Minibinder variants against major sperm protein

The target is major sperm protein isoform beta, from Rhabditida.

Target sequence: MAQSVPPGDINTQPGSKIVFNAPYDDKHTYHIKITNAGGRRIGWAIKTTNMRRLGVDPPCGVLDPKESVLMAVSCDTFNAATEDLNNDRITIEWTNTPDGAAKQFRREWFQGDGMVRRKNLPIEYNL

Starting binder sequence: NFDPDNETPAERDLHAMMSILYGRARRFGLRNEAKIYATGRAFGYTPEDLEYFLRFLREFRRQQ

Every structure and effect on binding described here is computed, not measured in a laboratory.

The first design makes G44->D in a binder loop, where the glycine grazes the target's R106, R107 and E108. If I had to sum up the prediction, it'd be much worse. The model cannot place the binder reliably, perhaps because this loop has no room for a side chain. The starting design remains the incumbent.

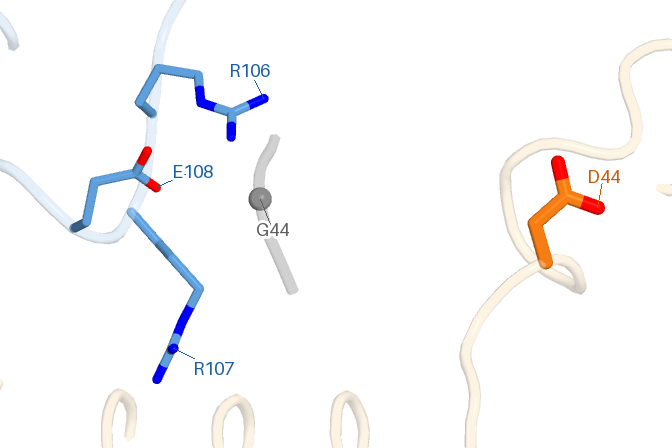
G44->D laid onto the incumbent's pose, with the old residue gray, the new one orange, and target R106, R107 and E108 blue. Dashes in these pictures mark polar contacts in a single prediction; the description keeps to bonds found in a majority of the models.

Next door, Y45->Q replaces a loop tyrosine that rests against target R107. This mutation is expected to weaken binding greatly. No dependable complex emerges, and I suspect the arginine needs a broad ring to lie against.

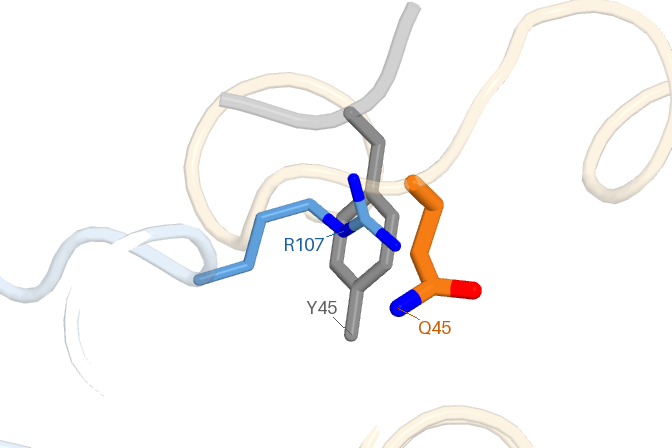
Y45->Q laid onto the incumbent's pose, beside target R107.

R26->V comes paired with Q63->E. In helix 1, R26 hydrogen bonds to the target backbone at M51 and L54 and forms a salt bridge with target D76, while Q63 in helix 3 just reaches target R52. Predicted affinity goes down, and the placement becomes uncertain. Losing the arginine's polar contacts is the likelier cause, though neither mutation is isolated.

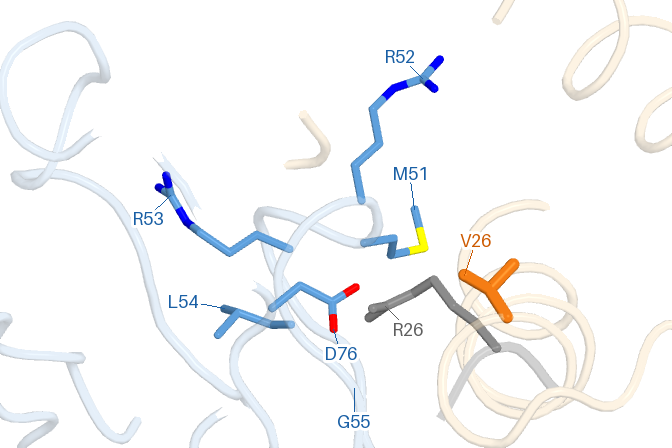
R26->V with target M51 through G55 and D76.

Another design combines R26->L, at that same arginine, with E7->Y, at a loop glutamate that brushes target K47. In short, the prediction is far worse, with no settled binding mode. Leucine cannot make the arginine's polar bonds, but the tyrosine may share the blame.

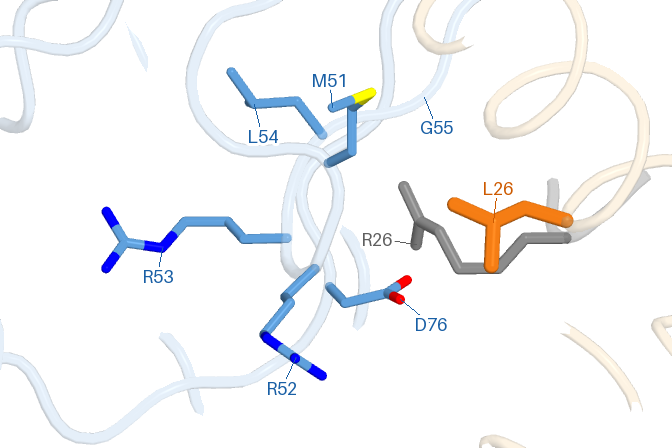
R26->L laid onto the incumbent's pose, near target M51 through G55 and D76.

S19->E and F28->L both fall in helix 1. S19 sits against target K47 and hydrogen bonds to the backbone of target T48, while F28 skims target D57. The pair is expected to weaken binding sharply, and the model finds no convincing arrangement. A longer, charged side chain may fit poorly so near the target backbone, though I cannot separate the two mutations.

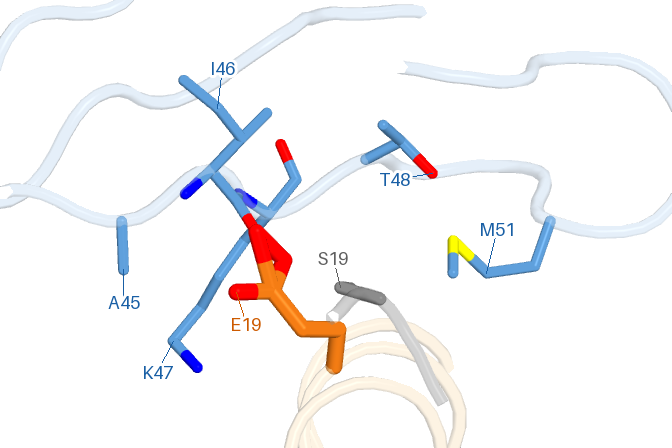
S19->E with target A45 through T48 and M51.

G44->Y puts an aromatic ring at the glycine beside target R106 through E108. Predicted affinity drops steeply. There is no trustworthy pose to inspect, but the ring could well crowd the target.

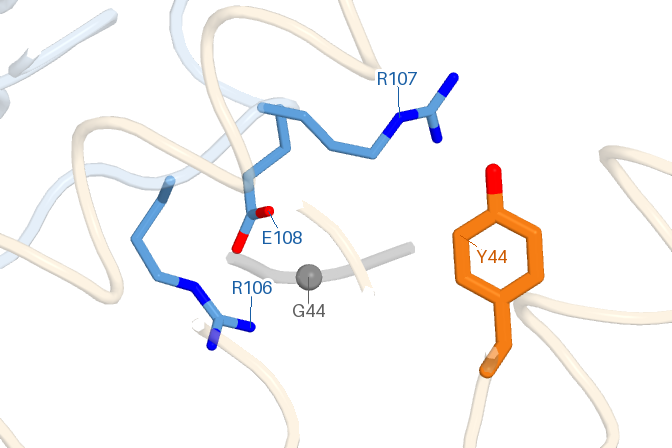
G44->Y laid onto the incumbent's pose, with target R106, R107 and E108.

G44->M tries a flexible side chain at the same lightly touching position. My summary of the prediction is much worse, again without a reliable complex. Charged, aromatic and flexible replacements all fare alike, suggesting that the loop needs glycine's small size or backbone freedom.

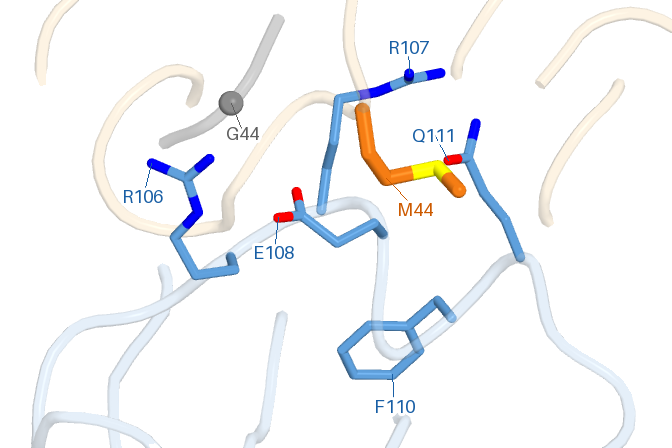
G44->M laid onto the incumbent's pose, with target R106 through E108, F110 and Q111.

A16->Q arrives with F56->Y. A16 in helix 1 makes only glancing contact with target K47, and F56 in helix 3 has no consistent partner. Together they are expected to improve binding greatly, and this design becomes the incumbent. Q16 nestles against target A45, K47 and F110 and hydrogen bonds to target E93, whereas Y56 only grazes target M51. Elsewhere, binder E7 gains a salt bridge to target K47, and binder P4 and I20 settle against target R89 and A45, respectively. Glutamine probably fills space that alanine leaves empty, although the gain belongs to the pair.

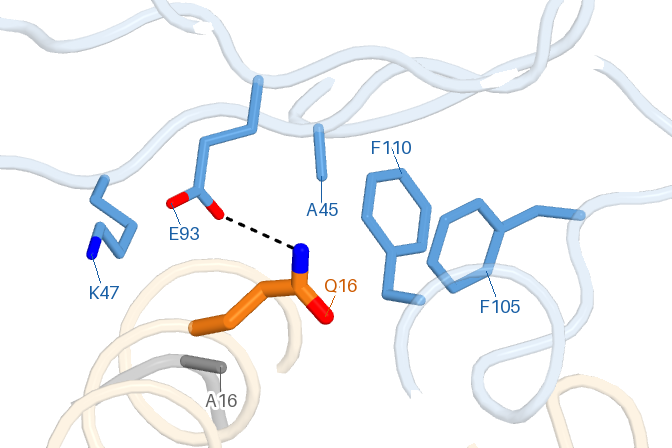
A16->Q with target A45, K47, E93, F105 and F110.

On that background, G44->P alters the loop glycine bordering target R106 through E108. Predicted affinity falls a long way, and the binder has no clear placement. Proline restricts the backbone, which fits the idea that this turn needs a shape most accessible to glycine.

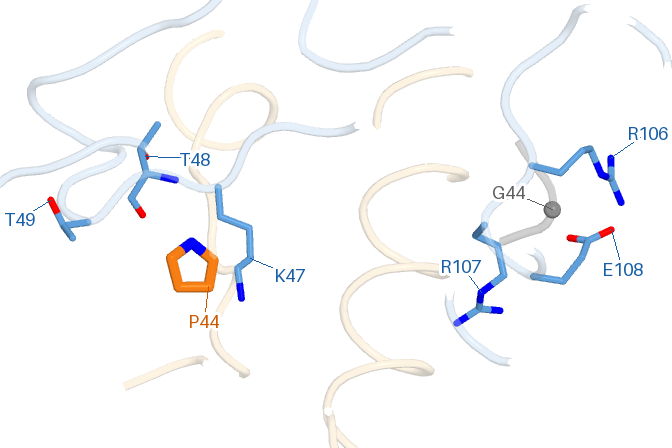
G44->P laid onto the incumbent's pose, with target K47 through T49 and R106 through E108.

S19->W enlarges the serine that meets target K47 and the T48 backbone. Put briefly, the computed result is far worse. Tryptophan keeps those contacts and spreads onto target N50, M51 and L54, but binder Q16 loses its hold on target K47 and E93. The bulk seems to disturb the neighboring fit, so touching more of the target need not help.

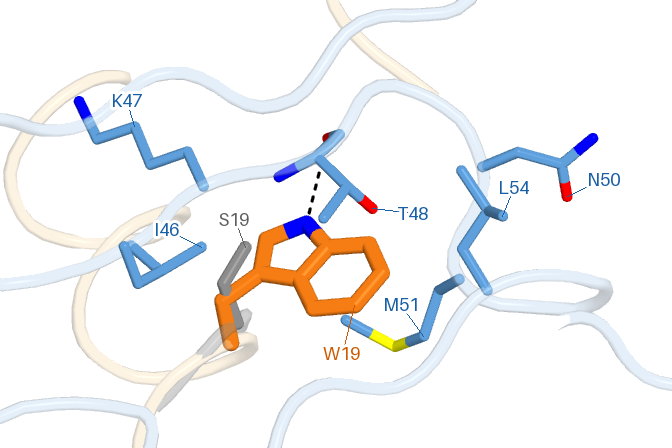
S19->W with target I46, K47, T48, N50, M51 and L54.

Y22->T shortens a helix 1 residue lying against target M51. It is expected to leave binding about as is, and the incumbent stays. Threonine scarcely reaches M51, and binder Q16 loses its bond to target E93, while binder D3 and D5 gain salt bridges to target R89 and R118, respectively. These shifts may offset one another.

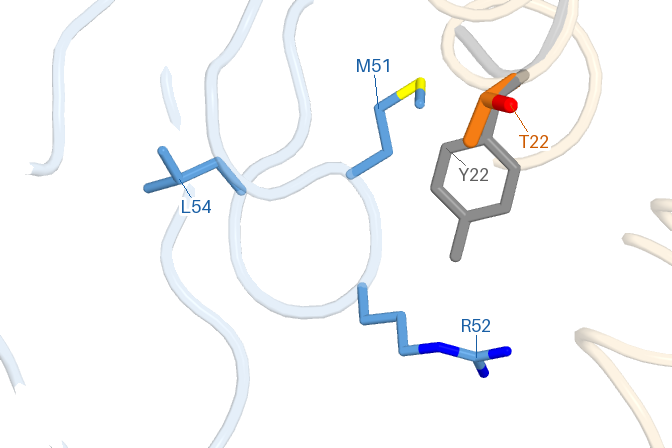
Y22->T with target M51, R52 and L54.

H15->Q changes a helix 1 histidine that leans on target K47 and hydrogen bonds to the backbone of target T48. Predicted affinity goes down sharply, leaving no credible pose. Glutamine can also form hydrogen bonds, so the ring's shape probably matters.

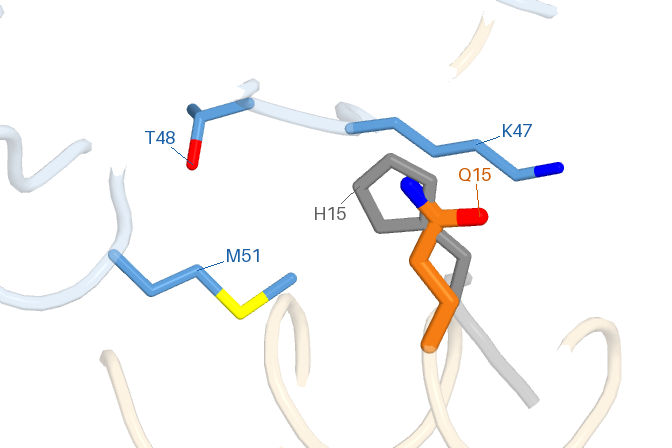
H15->Q with target K47, T48 and M51.

F43->L sits in helix 2, where phenylalanine contacts target C60 and F105 and shares a backbone hydrogen bond with target R107. In a word, the prediction is worse. Leucine retains the F105 contact and the backbone bond but misses C60, and binder S19 loses its bond to target T48. The shorter side chain seems unable to span this patch.

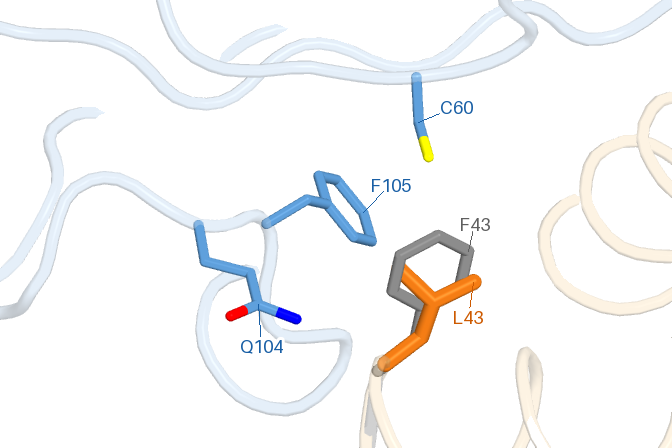
F43->L with target C60, Q104 and F105.

R26->L and Y45->Q are now combined. In the incumbent, R26 lies against target G55 and pairs with target D76, close to the positive charge of target K27, while Y45 rests on target R107. The combination is expected to weaken binding severely. No reliable complex forms in the model, consistent with the earlier designs carrying either mutation.

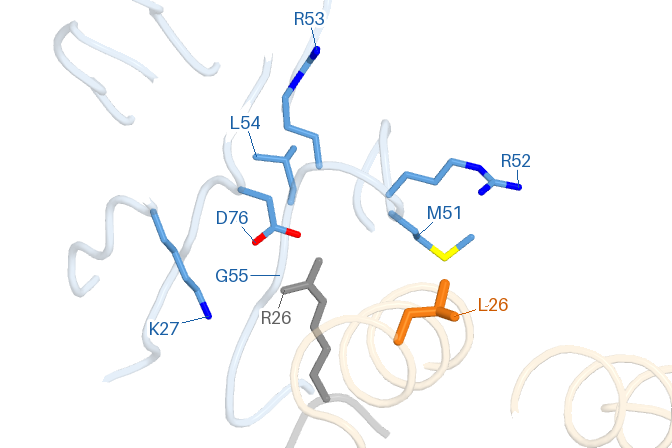
R26->L laid onto the incumbent's pose, with target K27, M51 through G55 and D76.

Q16->L with F43->L changes both the glutamine touching target A45, K47, E93 and F110 and the ring spanning target C60 and F105. Predicted affinity goes down. L16 keeps target K47 and F110 but gives up A45 and E93, and L43 again misses target C60. Since F43->L is unfavorable alone, I cannot assign a cost to L16.

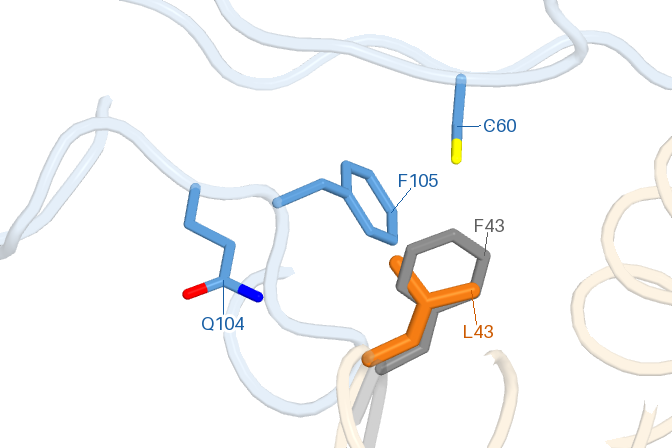
F43->L in the paired design, with target C60, Q104 and F105.

R24->L replaces a helix 1 arginine that rests on target P59. My word for this prediction is better, and the design becomes the incumbent. Leucine itself hardly meets P59, but binder R26 gains hydrogen bonds to the target backbone at M51 and R52, and binder R27 settles against target P58. The benefit looks indirect, perhaps from letting these neighbors sit more comfortably.

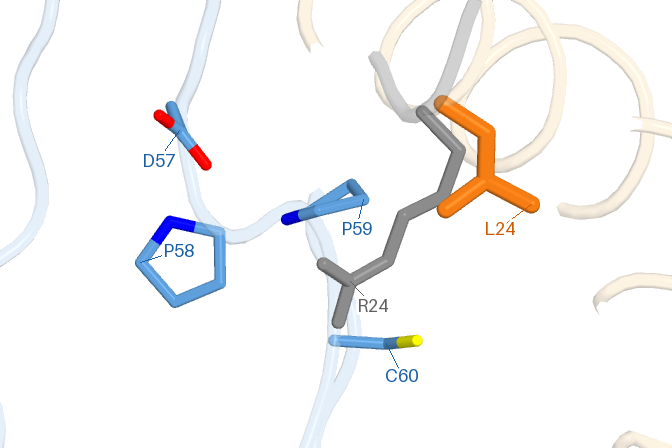
R24->L with target D57 through C60.

D5->Q comes with A42->H. Loop residue D5 forms a salt bridge with target R89, and A42 in helix 2 hydrogen bonds through its backbone to target R106. The pair is expected to leave binding roughly unchanged and is not carried forward. Q5 loses the salt bridge, while H42 keeps the backbone bond and adds packing and a hydrogen bond with target Q104. Loss and gain may cancel, or both may be minor.

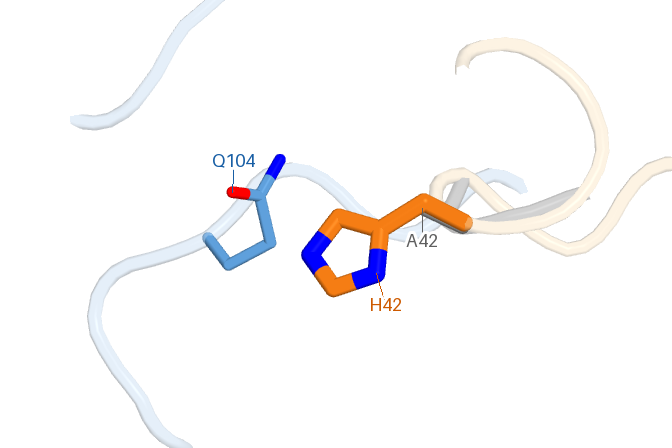
A42->H beside target Q104.

L24->A trims the leucine that grazes target P59. Predicted affinity goes down. Alanine grazes it too, but binder R26 loses its bonds to target M51 and R52, and binder S19 no longer sits against target K47. Direct contacts at position 24 do not explain this result; leucine may position its neighbors better than either alanine or arginine does.

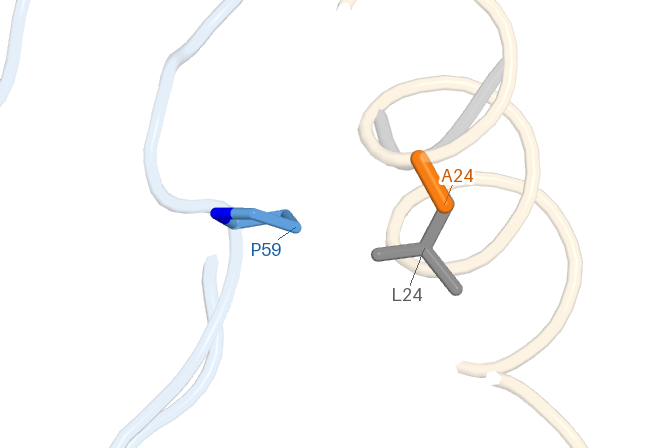
L24->A beside target P59.

F43->M swaps the ring on target C60 and F105 for a flexible, sulfur-containing chain. If I had to give the prediction one word, it'd be neutral, so the incumbent stays. Methionine preserves both contacts and the backbone bond to target R107. Set beside the leucine result, this suggests that hydrophobic reach matters more than aromaticity.

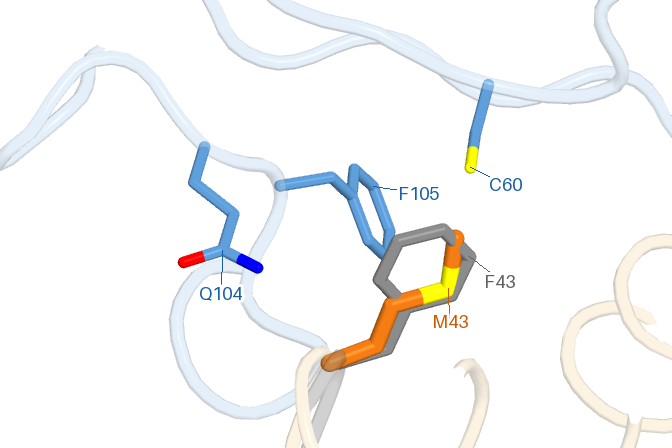
F43->M with target C60, Q104 and F105.

The best design of the series carries A16->Q, R24->L and F56->Y. It has a confidently modelled interface and is predicted to bind far better than the start.

Final binder sequence: NFDPDNETPAERDLHQMMSILYGLARRFGLRNEAKIYATGRAFGYTPEDLEYFLRYLREFRRQQ

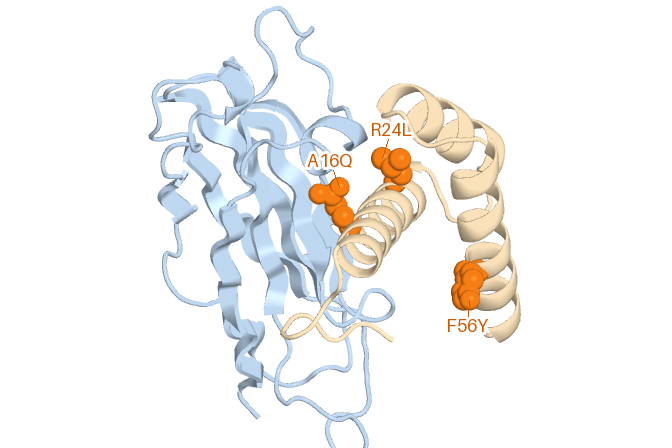
The final complex, with the target pale blue, the binder pale orange, and side chains that differ from the start as orange spheres.

Against this target, the predictions favor a binder whose first helix fits closely along the strand from target A45 to T48. That means histidine at binder position 15 and a small serine at 19, both bonding to the target backbone. Glutamine at 16, favored together with tyrosine at 56, reaches toward target E93 and F110. Farther along the binder, leucine is preferred at 24, and arginine at 26 appears valuable for engaging target D76 and the backbone at M51 and R52, though it is never changed alone.

Around target C60, F105 and R107, the predictions favor phenylalanine or methionine at binder position 43, glycine at 44 and tyrosine at 45. Binder position 22 looks more forgiving, as do 5 and 42 when changed together. The changes to avoid are replacing the glycine at 44, adding bulk at 19, trading the rings at 15 or 45 for glutamine, and shortening the hydrophobic side chains at 24 or 43.